The target is an acyl-CoA thioesterase from Gammaproteobacteria.

Target sequence: MAEMTDYAAVFVHRFPMAVRWGDMDAYGHVNNVNFLRYFESGRVAYAQEAYDHPVGANGENVILADTQCSFKRQLHYPGDITILSRTSRVGRTSMTMEQIIVQGDGALVATSRSVMVWFDFRSQRPVPVPDSLKSRLRRYEAALPEGL

Starting minibinder sequence: SIEKVKERAKEPVEEFANKGNIKQAKVQIKNAVKLLNFHVDDLEEFKKHLEELKKEIEEIINKANISEEAKEELRKALEEAVKEGIKEAEEEQ

Co-folded model of the target and the binder:
Amino acid sequence: MAEMTDYAAVFVHRFPMAVRWGDMDAYGHVNNVNFLRYFESGRVAYAQEAYDHPVGANGENVILADTQCSFKRQLHYPGDITILSRTSRVGRTSMTMEQIIVQGDGALVATSRSVMVWFDFRSQRPVPVPDSLKSRLRRYEAALPEGL
Amino acid sequence: SIEKVKERAKEPVEEFANKGNIKQAKVQIKNAVKLLNFHVDDLEEFKKHLEELKKEIEEIINKANISEEAKEELRKALEEAVKEGIKEAEEEQ
């Protein structure tokens, strides 16, 4: 397994945000469900930049087909975090997105792996990832996604 | 805006240089150039903004509380990243 520092080095897209007071639960730390919301915020920002597609655009866009998260460290308000996102694999109709959350000192807080599907909302079917998107990702990512 | 892109690009460089993490600072210099290239399609415009970004990163390096040997290592990495960035942008034409 690569060093945490080495793992973070492959991420070009960085989404900084602050933990909100209201994200904490009665136990005094950020509820795990809010980590999923943080990952979502990073994923939306990433898709707008790297895929050049706003989430929810008509016609073709990505949908989240699967996601998993591992929680490594508790968070508290106040606190600053950064969500790092990249596309790690491109298949015929799918992409794998890897995300991590780090604290301001670089400490790993959580990890996520998601499968995104390129989807045609009119036909309600998965469709091939466009060549134009593949070209964008080759230019964008520091580590070339698998399958490209 | 391109100015916001440059600010985003510089932030990790400054962070790691000031922490003395030279390995990561070098990686982030390369990522900074790549991010600028992604957002600026016109070759002449890219070269202009890249020269500005280079000067800003040089200032970050000069101000960092690290050894002169480490600063020279980062300056060399910056020169290499700039040269490779221009080469890649030219090949995309």

Every structure and outcome here comes from computational prediction, and none has been measured.

How does K34L/E92Y alter the predicted interaction between binder and target?

Result: It is greatly diminished. In helix 2, binder K34 hydrogen-bonds to the backbone of target R139 and rests against E141 and A142, while binder E92 in helix 4 forms a salt bridge with R139. Neither replacement can make those polar bonds in the same way, and the variant cannot be placed reliably. Either edit could be responsible.

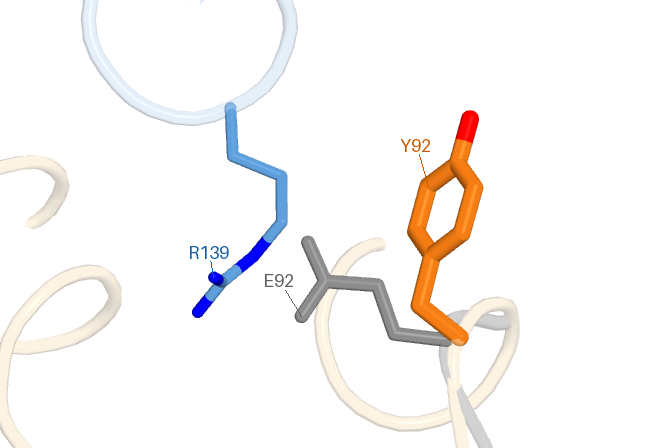
E92Y is overlaid on the parent's pose near target R139, with the old side chain gray, the new one orange and target residues blue. Throughout, dashed lines are the polar contacts of just the one model drawn; the text counts only contacts that most of the models share.

Does Q24I leave predicted binding unchanged?

Result: No, it goes up. Binder Q24, in helix 2, touches target T5 and hydrogen-bonds to its backbone. Isoleucine gives up that bond but packs against T5, D6 and A9, suggesting that nonpolar contact is worth more here. Binder F16 also reaches T5, while binder K19 loses its bond to the backbone of target G104. The variant becomes the parent sequence, on which further edits are made.

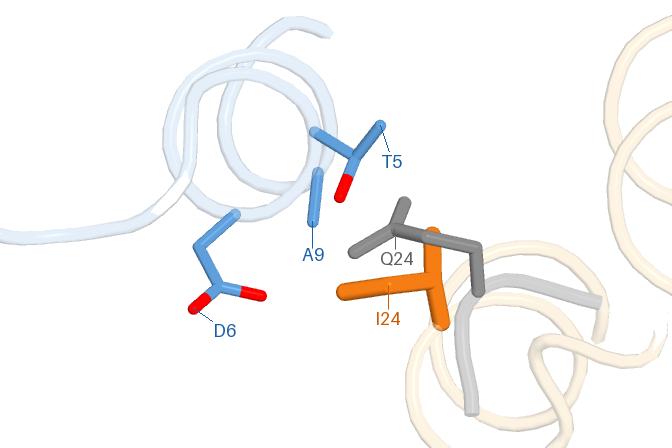
Q24I is shown with target T5, D6 and A9.

Should Q28E/N31K be considered a predicted gain-of-binding variant?

Result: Yes, it gains binding. In helix 2, binder N31 hydrogen-bonds to the backbone of target A9; the longer lysine instead bonds to the backbones of A8 and F11 and lies against V12. Binder Q28 grazes target A9, and E28 only brushes A8 and R14.

Binder K19 regains its bond, I24 trades target D6 and A9 for M4, V27 adds target A8, and F16 leaves T5. Lysine's ammonium group suits backbone carbonyls and glutamate may complement R14, but the credit cannot be divided. Both edits enter the parent sequence.

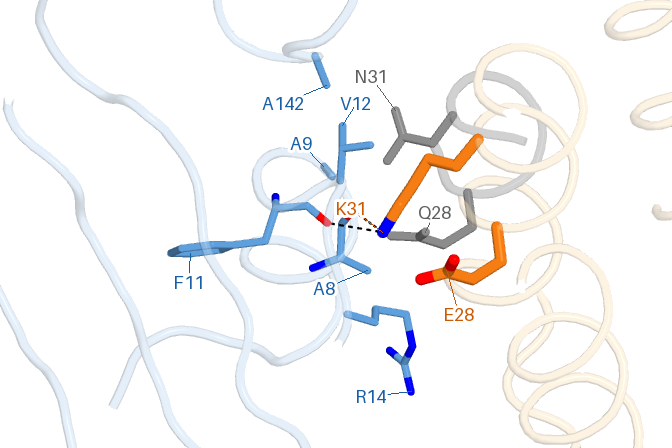
Q28E and N31K are shown with target A8, A9, F11, V12, R14 and A142.

What does K6F do to the predicted interaction?

Result: It diminishes it. Neither lysine nor phenylalanine at this helix 1 position keeps a steady hold on the target, and the backbone of binder N37 actually gains a hydrogen bond to target R139. The contacts do not explain the decline, and the edit is dropped.

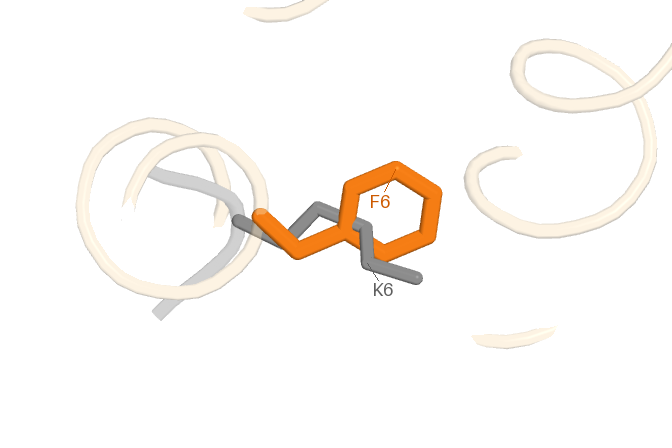
K6F is shown with no target residue close enough to draw.

Is predicted binding the same after I24V?

Result: No, it rises. Valine keeps isoleucine's contacts with target M4 and T5, while binder F16 now meets M4 and binder K31 packs against target A8. Being one carbon smaller but still branched and nonpolar, valine may let its neighbors settle closer. V24 joins the parent sequence.

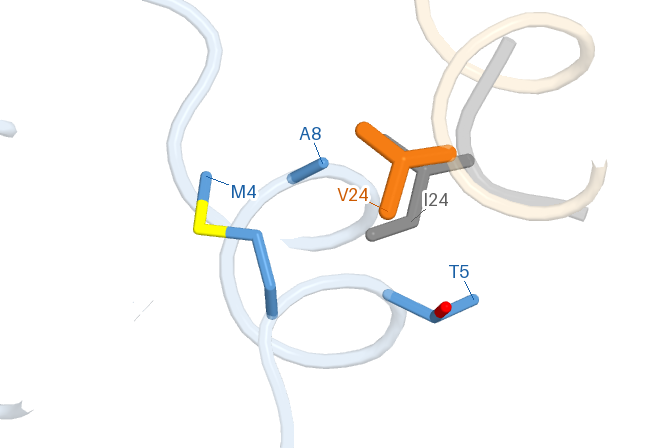
I24V is shown with target M4, T5 and A8.

Does F16H/E28D count as a predicted gain in binding?

Result: No, it is a large loss, with no dependable placement on the target. Binder F16, in helix 1, offers a hydrophobic ring to target M4, and histidine is more polar. Aspartate keeps the charge of binder E28 but has less reach toward target R14. Either change might matter, and neither is kept.

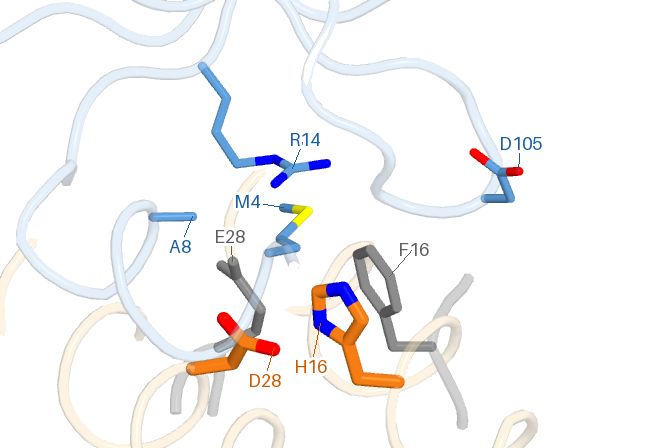
F16H and E28D are shown with target M4, A8, R14 and D105.

How does E15L/E28F change the modelled interaction?

Result: It weakens sharply, and the binder's position becomes uncertain. Binder E15, in helix 1, forms a salt bridge with target R14, which E28 also approaches. Removing both negative charges plausibly leaves that arginine without a partner, though the bulk of phenylalanine could also interfere. The parent sequence stands.

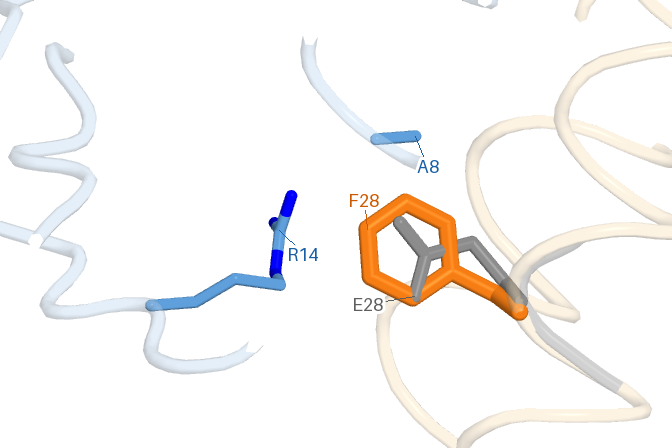
E28F is overlaid on the parent's pose beside target A8 and R14.

Does R8A leave computed binding where it was?

Result: No, it goes down. Binder R8, in helix 1, forms a salt bridge with target E49, whereas alanine makes no lasting contact. Binder H39 also loses its hydrogen bond to E49. Added packing between binder L35 and target V12 apparently does not compensate, so R8 stays.

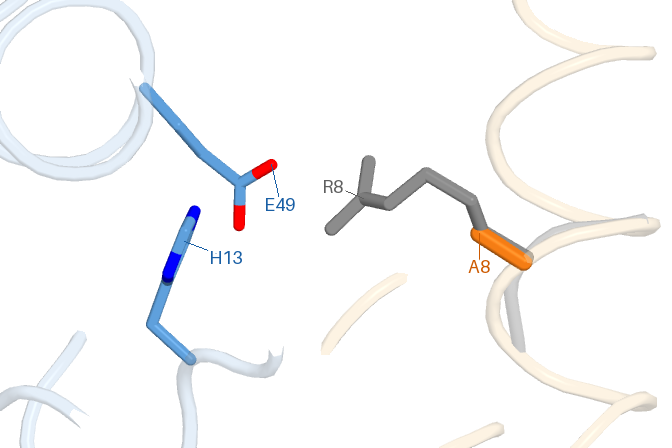
R8A is shown with target H13 and E49.

Should F38L be considered a predicted gain-of-binding variant?

Result: No, it loses heavily. Binder F38, in helix 2, lies against target R136, R139 and Y140; with leucine, no trustworthy complex emerges. Hydrophobicity alone seems insufficient, perhaps because arginines and tyrosine pair well with a broad aromatic face. F38 is retained.

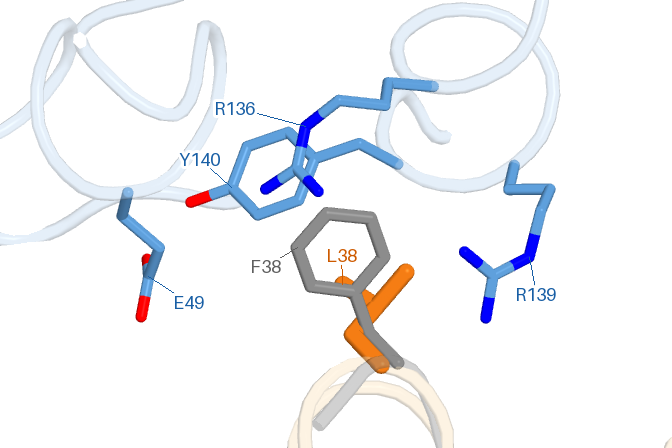
F38L is overlaid on the parent's pose among target E49, R136, R139 and Y140.

How does R8H affect the predicted interaction?

Result: It is diminished. As with alanine, the salt bridge to target E49 and the hydrogen bond from binder H39 disappear, while binder L35 picks up target V12. Histidine is shorter than arginine and mostly neutral, so both trials suggest that this position needs reach and positive charge. The edit is discarded.

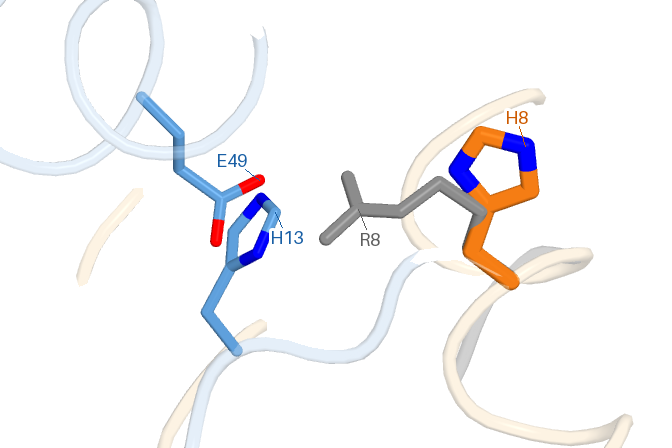
R8H is shown with target H13 and E49.

Does V24H leave predicted binding unchanged?

Result: No, it falls steeply. Histidine still touches target M4 but loses valine's contact with T5, and binder K31 stops packing against target A8. Binder K34 gains a hydrogen bond to the backbone of target R139, yet a larger, polar ring seems a poor fit where compact valine did best. V24 remains.

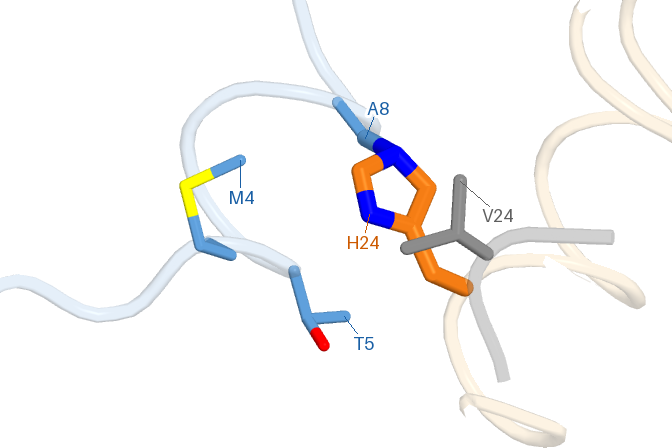
V24H is shown with target M4, T5 and A8.

Is V27L a gain-of-binding variant in the prediction?

Result: No, it is roughly neutral. Both side chains pack from helix 2 against target A8 and A9, although binder K31 loses its packing on A8. These alanines appear to accept either aliphatic residue. With no clear advantage, the parent sequence keeps V27.

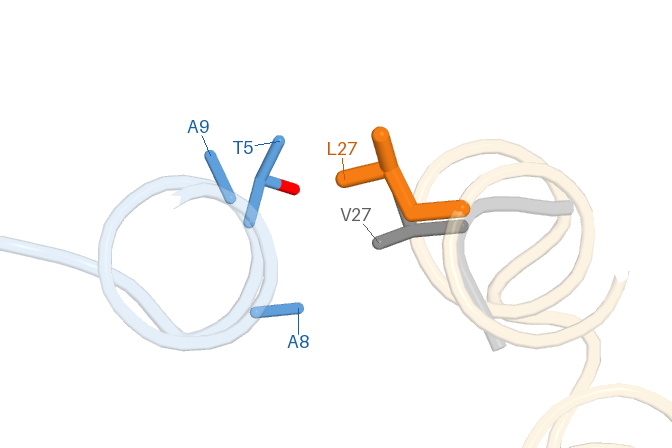
V27L is shown with target T5, A8 and A9.

How does E28R alter the computed interaction?

Result: It is greatly diminished, and the binder finds no convincing position. Binder E28 makes only glancing contact with target A8 and R14, but arginine would bring extra bulk and a like charge toward R14. Repulsion or crowding is plausible; the earlier paired edits here cannot distinguish them. E28 stays.

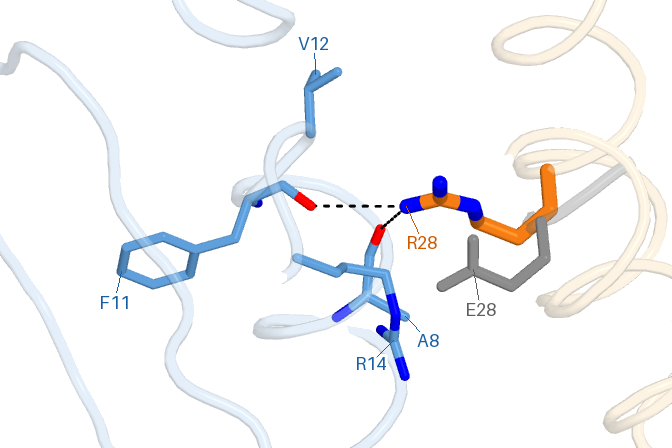
E28R is shown with target A8, F11, V12 and R14.

Is predicted binding unchanged by E15G/V24S?

Result: No, it drops sharply, and the binder shifts on the target. Glycine removes the salt bridge to target R14 and may loosen helix 1. Serine only skims target T5, where valine packed against both M4 and T5. Binder F16 loses M4, and binder V27 and K31 lose their packing on target A8, although binder K34 and E92 gain bonds to target R139. Neither edit can be blamed alone, and both are dropped.

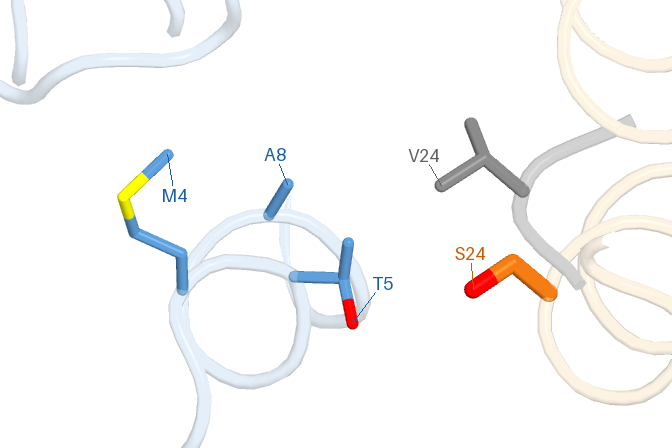
V24S is shown with target M4, T5 and A8.

Should K31F be considered a predicted gain-of-binding variant?

Result: No, it loses a great deal, leaving no reliable bound arrangement. Binder K31 hydrogen-bonds to the backbones of target A8 and F11 while packing against A8 and V12. Phenylalanine cannot donate those bonds, as lysine and the original asparagine can, and its ring may crowd the site. K31 is kept.

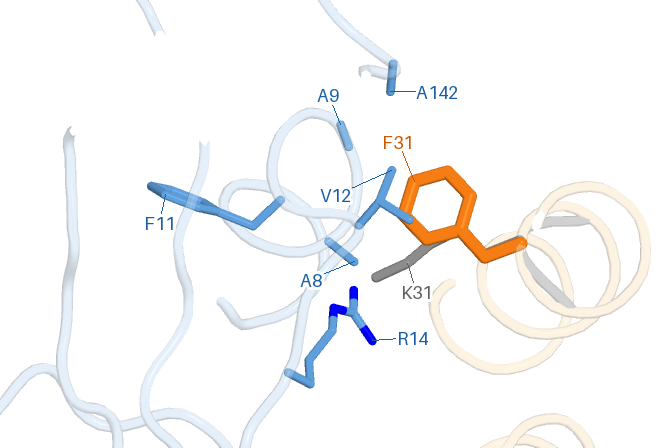
K31F is shown with target A8, A9, F11, V12, R14 and A142.

The best design overall carries Q24V/Q28E/N31K. It is predicted to bind far better than the starting design, with a confidently modelled interface.

Final sequence: SIEKVKERAKEPVEEFANKGNIKVAKVEIKKAVKLLNFHVDDLEEFKKHLEELKKEIEEIINKANISEEAKEELRKALEEAVKEGIKEAEEEQ

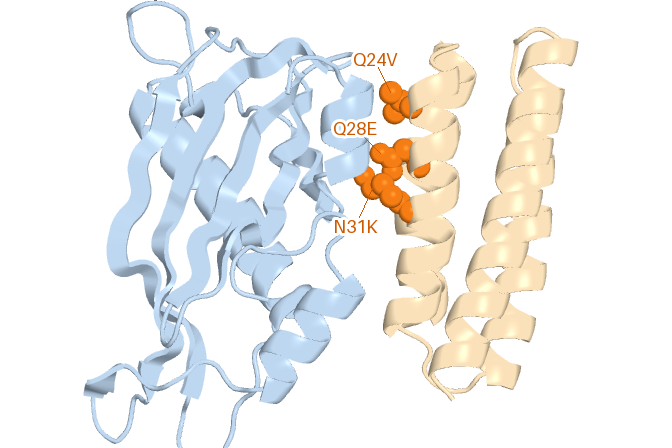
The final complex shows the target in pale blue and the binder in pale orange, with side chains that differ from the start as orange spheres.

What, then, does this target want from a binder? Along the target helix bearing M4, T5, A8 and A9, the predictions favor nonpolar packing: compact valine at binder position 24 and valine or leucine at 27, with binder F16 alongside. They favor lysine at 31 to reach the backbones of target A8 and F11, an aromatic ring at 38 against target R136, R139 and Y140, and arginine at 8 to join binder H39 at target E49.

Glutamates at binder positions 15 and 28 appear to suit target R14, though E15 and F16 were changed only in paired edits. Binder P12 also rests against R14, and binder K19 and N21 bond to target G104 and D105, but none of these was varied.

The predictions disfavor a polar ring at binder position 24, arginine at 28, phenylalanine at 31, leucine at 38 and short or neutral residues at 8. They also disfavor phenylalanine at 6, although that position has no steady contact with the target.